# Nanobody recognition of the growth inhibitor PemK

The target is the bacterial growth inhibitor PemK.

Target sequence: MVKPVAGEIVVIPFPRTDSGKRRPALVIADLPGEDLILCQITSRAHSDAFSVPLTSSDFERGQLPQPGFIRPQRLFSVEQHVILHSVGKVTTEKFDEVFKRVRELFVD

Starting nanobody, numbered sequentially along the chain: QLQLVESGGGLVQAGGSMRLSCAASGTSYPAYMGWHRQAPGKQRELVAKIVLYAPEYDDSVKGRFTISRDNTKNTVYLQMNSLKVEDTAVYYCAAVEVSDIKKIYWGQGTQVTVSS

Structure prediction before any mutation:
Amino acid sequence: MVKPVAGEIVVIPFPRTDSGKRRPALVIADLPGEDLILCQITSRAHSDAFSVPLTSSDFERGQLPQPGFIRPQRLFSVEQHVILHSVGKVTTEKFDEVFKRVRELFVD
Amino acid sequence: QLQLVESGGGLVQAGGSMRLSCAASGTSYPAYMGWHRQAPGKQRELVAKIVLYAPEYDDSVKGRFTISRDNTKNTVYLQMNSLKVEDTAVYYCAAVEVSDIKKIYWGQGTQVTVSS
Repeated sequence: MVKPVAGEIVVIPFPRTDSGKRRPALVIADLPGEDLILCQITSRAHSDAFSVPLTSSDFERGQLPQPGFIRPQRLFSVEQHVILHSVGKVTTEKFDEVFKRVRELFVD
Repeated sequence: QLQLVESGGGLVQAGGSMRLSCAASGTSYPAYMGWHRQAPGKQRELVAKIVLYAPEYDDSVKGRFTISRDNTKNTVYLQMNSLKVEDTAVYYCAAVEVSDIKKIYWGQGTQVTVSS
């Protein structure tokens, strides 16, 4: 699999759930080597200040089965081999919105 | 635990240049690395930061200071040009890991003194 780039939406496994569910995540950064930084995508809205809506108009290519929310506060790193596949890529405008929210989390 | 080691400080004449380095060691990639400074009697203030690969600068240093990062060495640099006496401070490296974005790791600090 070609290493995903920033702005791509990928599917990762959740091995800690009994159901073995797969979840989408947004690639925030592709780091040197095998590492990627991702943020969580969920179908559930929460009352928090950071979540960013993700709708069909926000895709440059591909789509998700239903609208969701990108959660910049839910960052994590994985190695590339953990990723199952890519399902699309968000527009530059949506990525920039999310990236700005990620940067705001690191307020001194 | 993430550990930060700063180097490169010292005495420099106004108008001069200096480069600070901060090496991070630990088990995870820091999503944030940056520089803060504290002059005597003042609060610590942000100078420059790099979040992932995007730099940001305090207005007082824009055009004079450059932050950069070598991810192969987990090291952040601060190139300081056109130094002014008001840049005199203890400069601290800061880092934040992806696993806990509310925990800031600090270096020991390195003194920068700019003489007129």

All structures and binding outcomes here are computed predictions, not laboratory measurements.

Mutant 1. I101->L, in the nanobody's CDR3, is expected to leave affinity about the same. Leucine keeps isoleucine's contacts with target L105 and F106 and also reaches L75. Elsewhere, binder I104 meets target V107, while binder Y29 loses target I37. These nonpolar gains and losses may cancel. The starting design remains the parent.

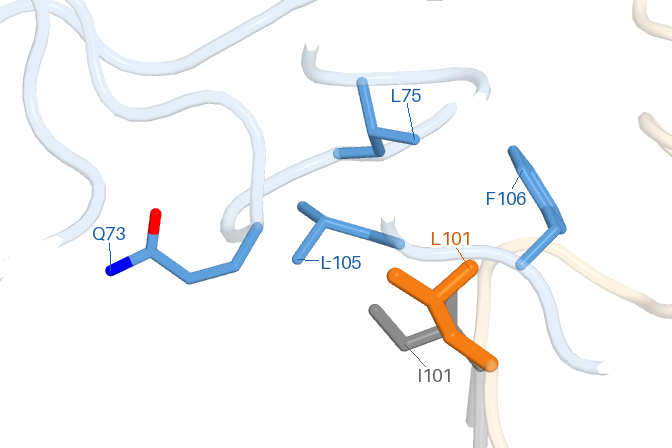
I101->L, with the old side chain in gray, the new one in orange, and target Q73, L75, L105 and F106 in blue. Dashes in these pictures mark polar contacts in a single prediction; the description keeps to bonds found in a majority of the models.

Mutant 2. I104->R, in CDR3, is expected to enhance affinity greatly. Isoleucine has no lasting contact with PemK, whereas arginine hydrogen-bonds to the backbone of target V107 and forms a salt bridge with D108. Its long, positive side chain appears well suited to this acidic chain end. Framework residues L46 and T72 also gain contacts, with target D108 and P32 respectively. This mutant becomes the parent.

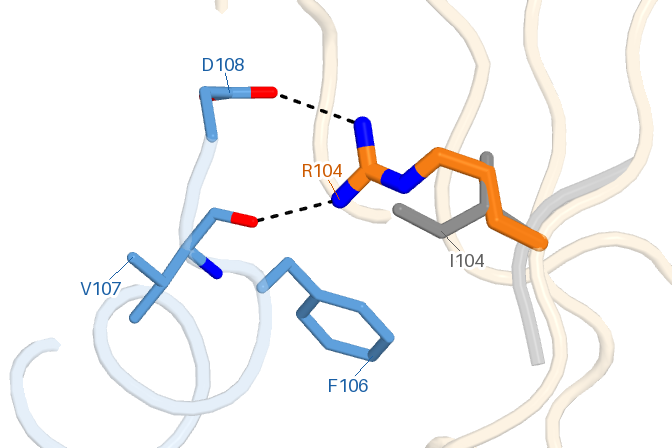
I104->R beside target F106, V107 and D108.

Mutant 3. For Y32->K, in CDR1, a large reduction in affinity is predicted. Tyrosine lies against target F106 and hydrogen-bonds to D108. Lysine still touches F106, pairs with D108 and bonds to the V107 backbone. However, despite other new contacts, binder K49 and R104 lose their backbone partners at target F106 and V107, and binder L46 leaves D108. Another positive charge may disturb an established network. The parent is kept.

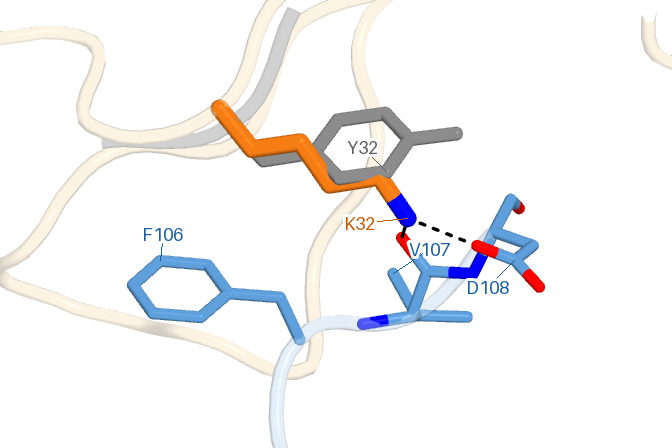
Y32->K with target F106, V107 and D108.

Mutant 4. I101->L, now made alongside binder R104, is expected to enhance affinity. Leucine holds target F106 and exchanges L105 for L75, while binder V98 loses target I37. The same mutation is neutral in mutant 1, so the value of leucine's shape may depend on arginine securing the target's nearby chain end. The new parent carries both mutations.

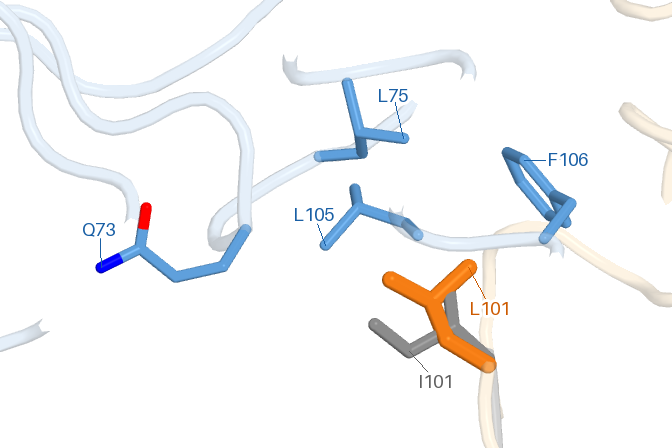
I101->L among target Q73, L75, L105 and F106.

Mutant 5. S28->G, in CDR1, leaves predicted affinity essentially unchanged. Neither residue engages PemK consistently, which may explain the tolerance. Binder V98 and L101 lose contact with target F76 and L75 respectively, at no evident cost. The mutation is not carried forward.

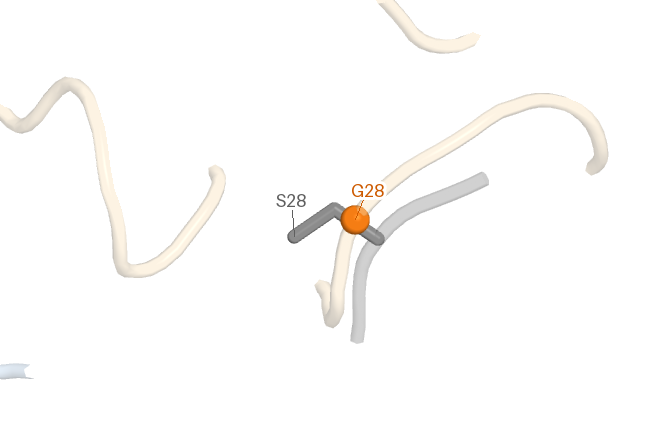
S28->G, with no target residue near enough to draw.

Mutant 6. Y29->D, in CDR1, is expected to reduce affinity sharply. Tyrosine covers target L31 and I37, but the aspartate mutant cannot be placed reliably on PemK. A short, charged side chain is probably a poor replacement for an aromatic ring on this nonpolar patch. The parent retains tyrosine.

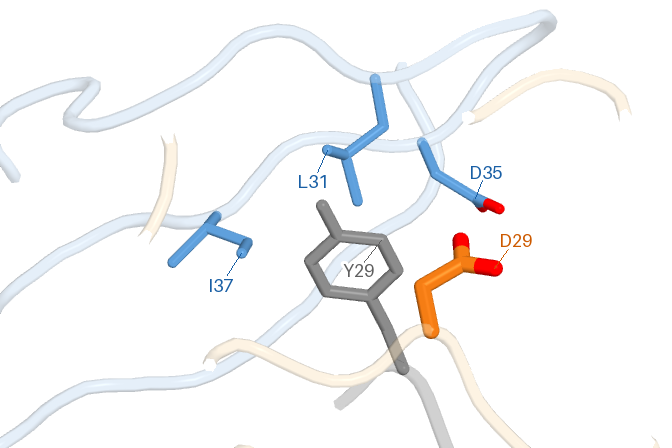
Y29->D near target L31, D35 and I37.

Mutant 7. With Y53->T, in CDR2, affinity is expected to fall. Tyrosine rests against target F99, which threonine only grazes, and neighboring binder L52 shifts from target A29 to I37. The shorter side chain seems to lack the reach needed here. The parent stands.

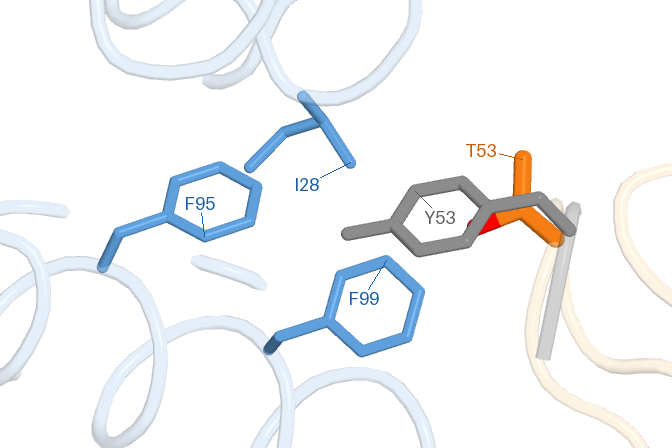
Y53->T with target I28, F95 and F99.

Mutant 8. E97->P, in CDR3, is predicted to enhance affinity. Neither side chain makes a persistent contact with PemK, and binder A31 loses target F106, so the contacts do not explain the gain. Proline may restrain the loop between binder V96 and V98, or removing a negative charge may help near an acidic chain end. The mutation joins I104->R and I101->L in the parent.

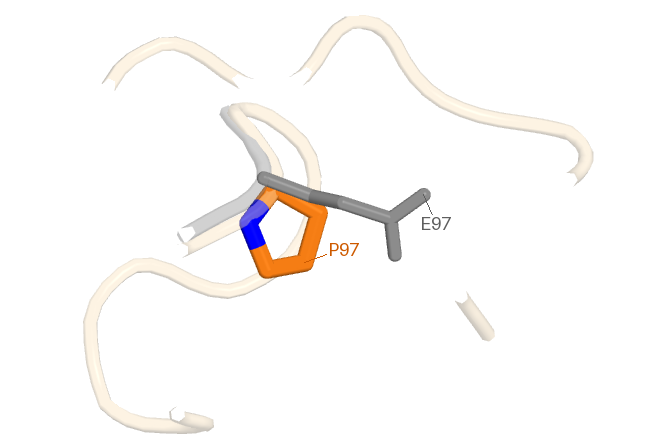
E97->P, with no target residue within drawing distance.

Mutant 9. K49->M, in CDR2, is expected to reduce affinity. Lysine donates a hydrogen bond to the backbone of target F106 and forms a salt bridge with D108. Methionine, similar in length but uncharged, merely brushes target V107. Binder Y32 and L46 also let go of D108, suggesting that lysine helps position it. New contacts from binder Y53 and R104 apparently fail to compensate, and lysine stays.

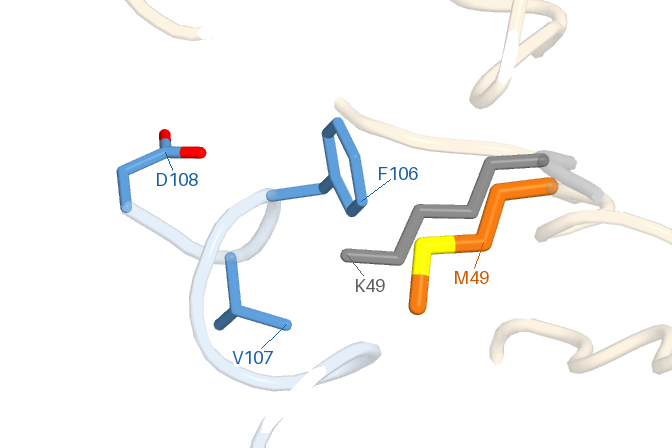
K49->M beside target F106, V107 and D108.

Mutant 10. L101->H lowers the expected affinity. Histidine touches target L105 and F106 in place of L75 and F106. Binder A31 regains F106, but binder K49 loses its bond to that residue's backbone. A polar ring probably suits these hydrophobic surroundings less well than leucine, which the parent keeps.

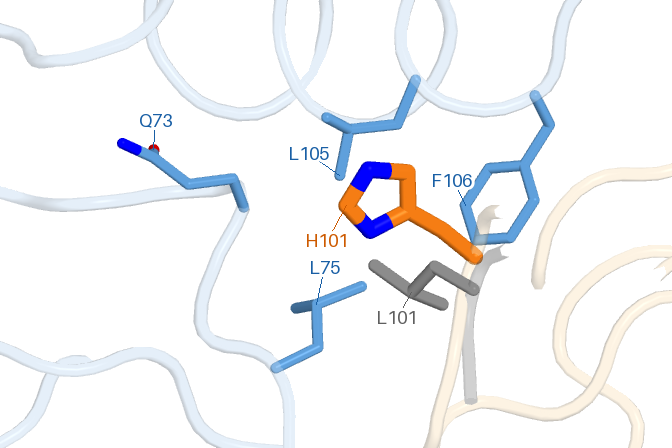
L101->H among target Q73, L75, L105 and F106.

Mutant 11. R104->W is predicted to reduce affinity. Tryptophan spreads across target F106, V107 and D108, but gives up arginine's hydrogen bond and salt bridge. Binder Y32 and L46 lose D108 as well. Added packing, here and through binder A31, Y53 and W106, seems an incomplete substitute for the polar bonds. Arginine is retained.

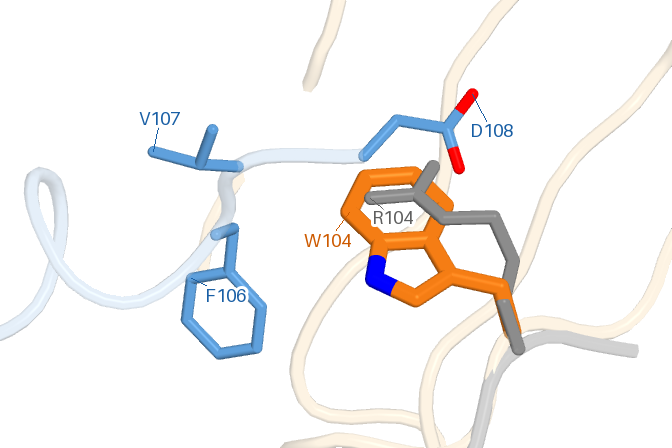
R104->W with target F106, V107 and D108.

Mutant 12. V96->I, in CDR3, is expected to have little effect on affinity. Both residues sit against target F106, so there appears to be room for an extra carbon but no benefit from it. Binder Y53 trades a hydrogen bond to the backbone of target D30 for contact with F99. The parent is unchanged.

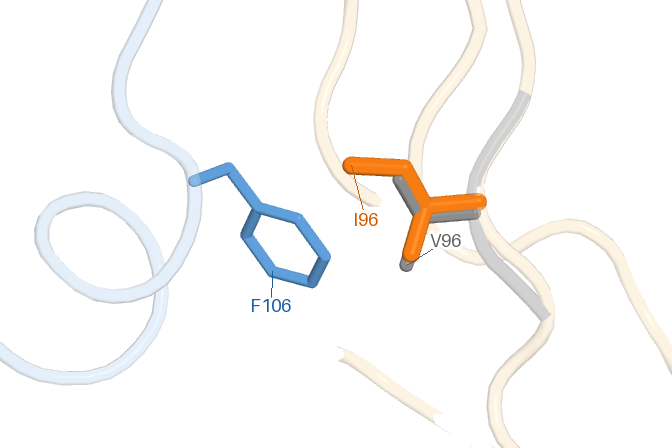
V96->I next to target F106.

Mutant 13. From R104->L, a large loss of affinity is expected. Leucine cannot reproduce arginine's bonds to target V107 and D108, and no dependable binding arrangement emerges for this mutant. Unlike tryptophan, leucine may offer too little surface to recover part of the loss. The mutation is set aside.

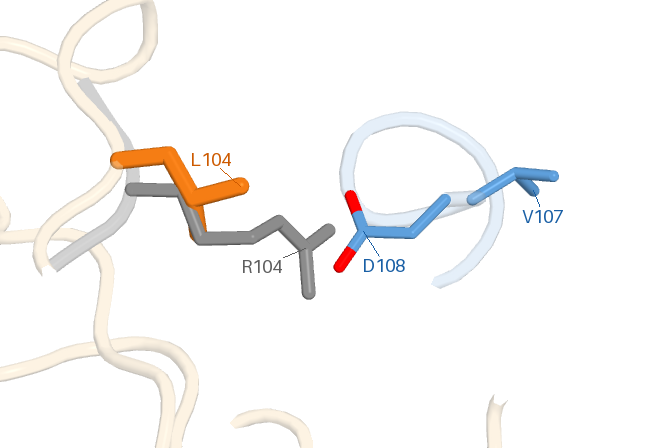
R104->L near target V107 and D108.

Mutant 14. V96->A is expected to reduce affinity greatly. Alanine still touches target F106, and binder A31 and L101 gain nonpolar contacts, but binder R104 loses its salt bridge to target D108. Since isoleucine is tolerated, bulk at this position may support F106 and so align the target's chain end for polar bonding. Valine stays in the parent.

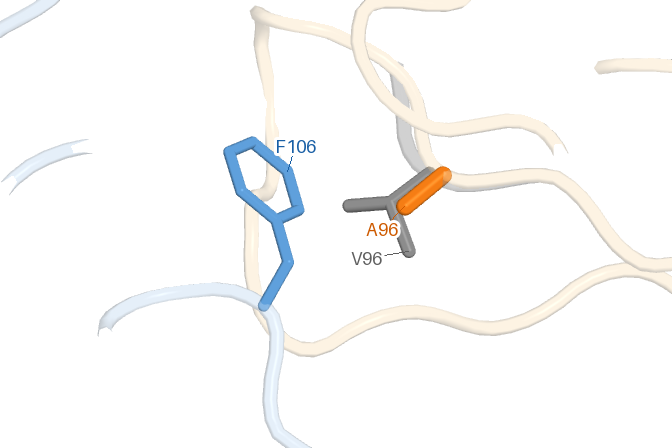
V96->A next to target F106.

Mutant 15. Y53->I brings a steep drop in predicted affinity. In the present parent, tyrosine hydrogen-bonds to the backbone of target D30. Isoleucine cannot supply that bond and only skims target L31, though binder A31 regains target F106. As with threonine, a short, branched side chain seems unable to match tyrosine's reach. The parent is retained.

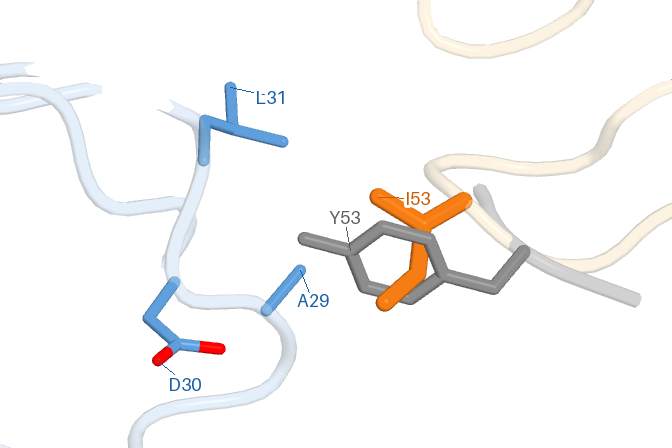
Y53->I with target A29, D30 and L31.

Mutant 16. Y32->N is expected to reduce affinity severely. The parent's tyrosine lies against target F106 and D108 and hydrogen-bonds to the latter, whereas the mutant's position on PemK is uncertain. Asparagine can form hydrogen bonds, but like lysine it lacks the ring, which suggests that this position needs aromatic shape as well as polarity. Tyrosine is kept.

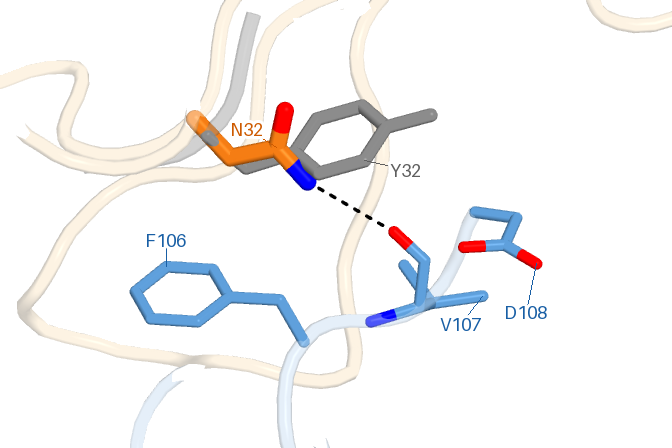
Y32->N beside target F106, V107 and D108.

The best design overall is mutant 8, which carries E97->P, I101->L and I104->R. Its interface is modelled with confidence, and its expected affinity is far above that of the starting nanobody.

Final sequence: QLQLVESGGGLVQAGGSMRLSCAASGTSYPAYMGWHRQAPGKQRELVAKIVLYAPEYDDSVKGRFTISRDNTKNTVYLQMNSLKVEDTAVYYCAAVPVSDLKKRYWGQGTQVTVSS

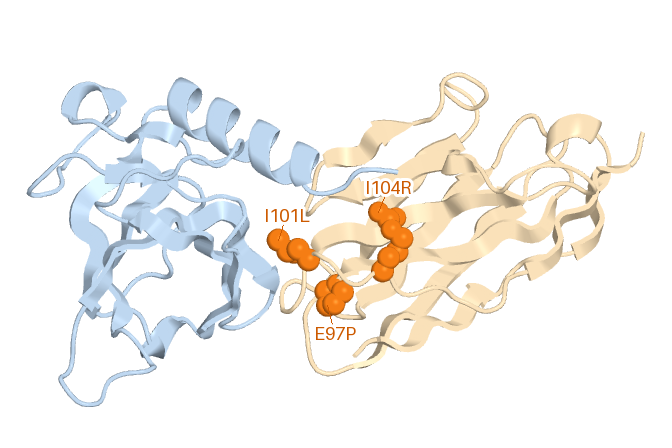
The whole final complex, with PemK in pale blue, the nanobody in pale orange and the side chains that differ from the start as orange spheres.

The predictions favor a binder that surrounds PemK's C-terminal F106, V107 and D108. Positive side chains at binder positions 49 and 104, here lysine and arginine, pair with D108 and bond to the adjacent backbone, while tyrosine at 32 combines packing with a hydrogen bond. Around target F106 and L75, medium-sized aliphatic residues are favored: valine or isoleucine at binder position 96 and, once R104 is present, leucine at 101. Proline is preferred to glutamate at 97, apparently for indirect reasons.

Away from the chain end, the predictions favor tyrosine at binder position 29, over target L31 and I37, and at 53, within reach of target D30 or F99. They disfavor shortening these tyrosines, placing lysine or asparagine at 32, removing the charge at 49 or 104, shrinking 96, and putting a polar ring at 101. Extra contacts are not favored when they come at the expense of the polar network around target D108.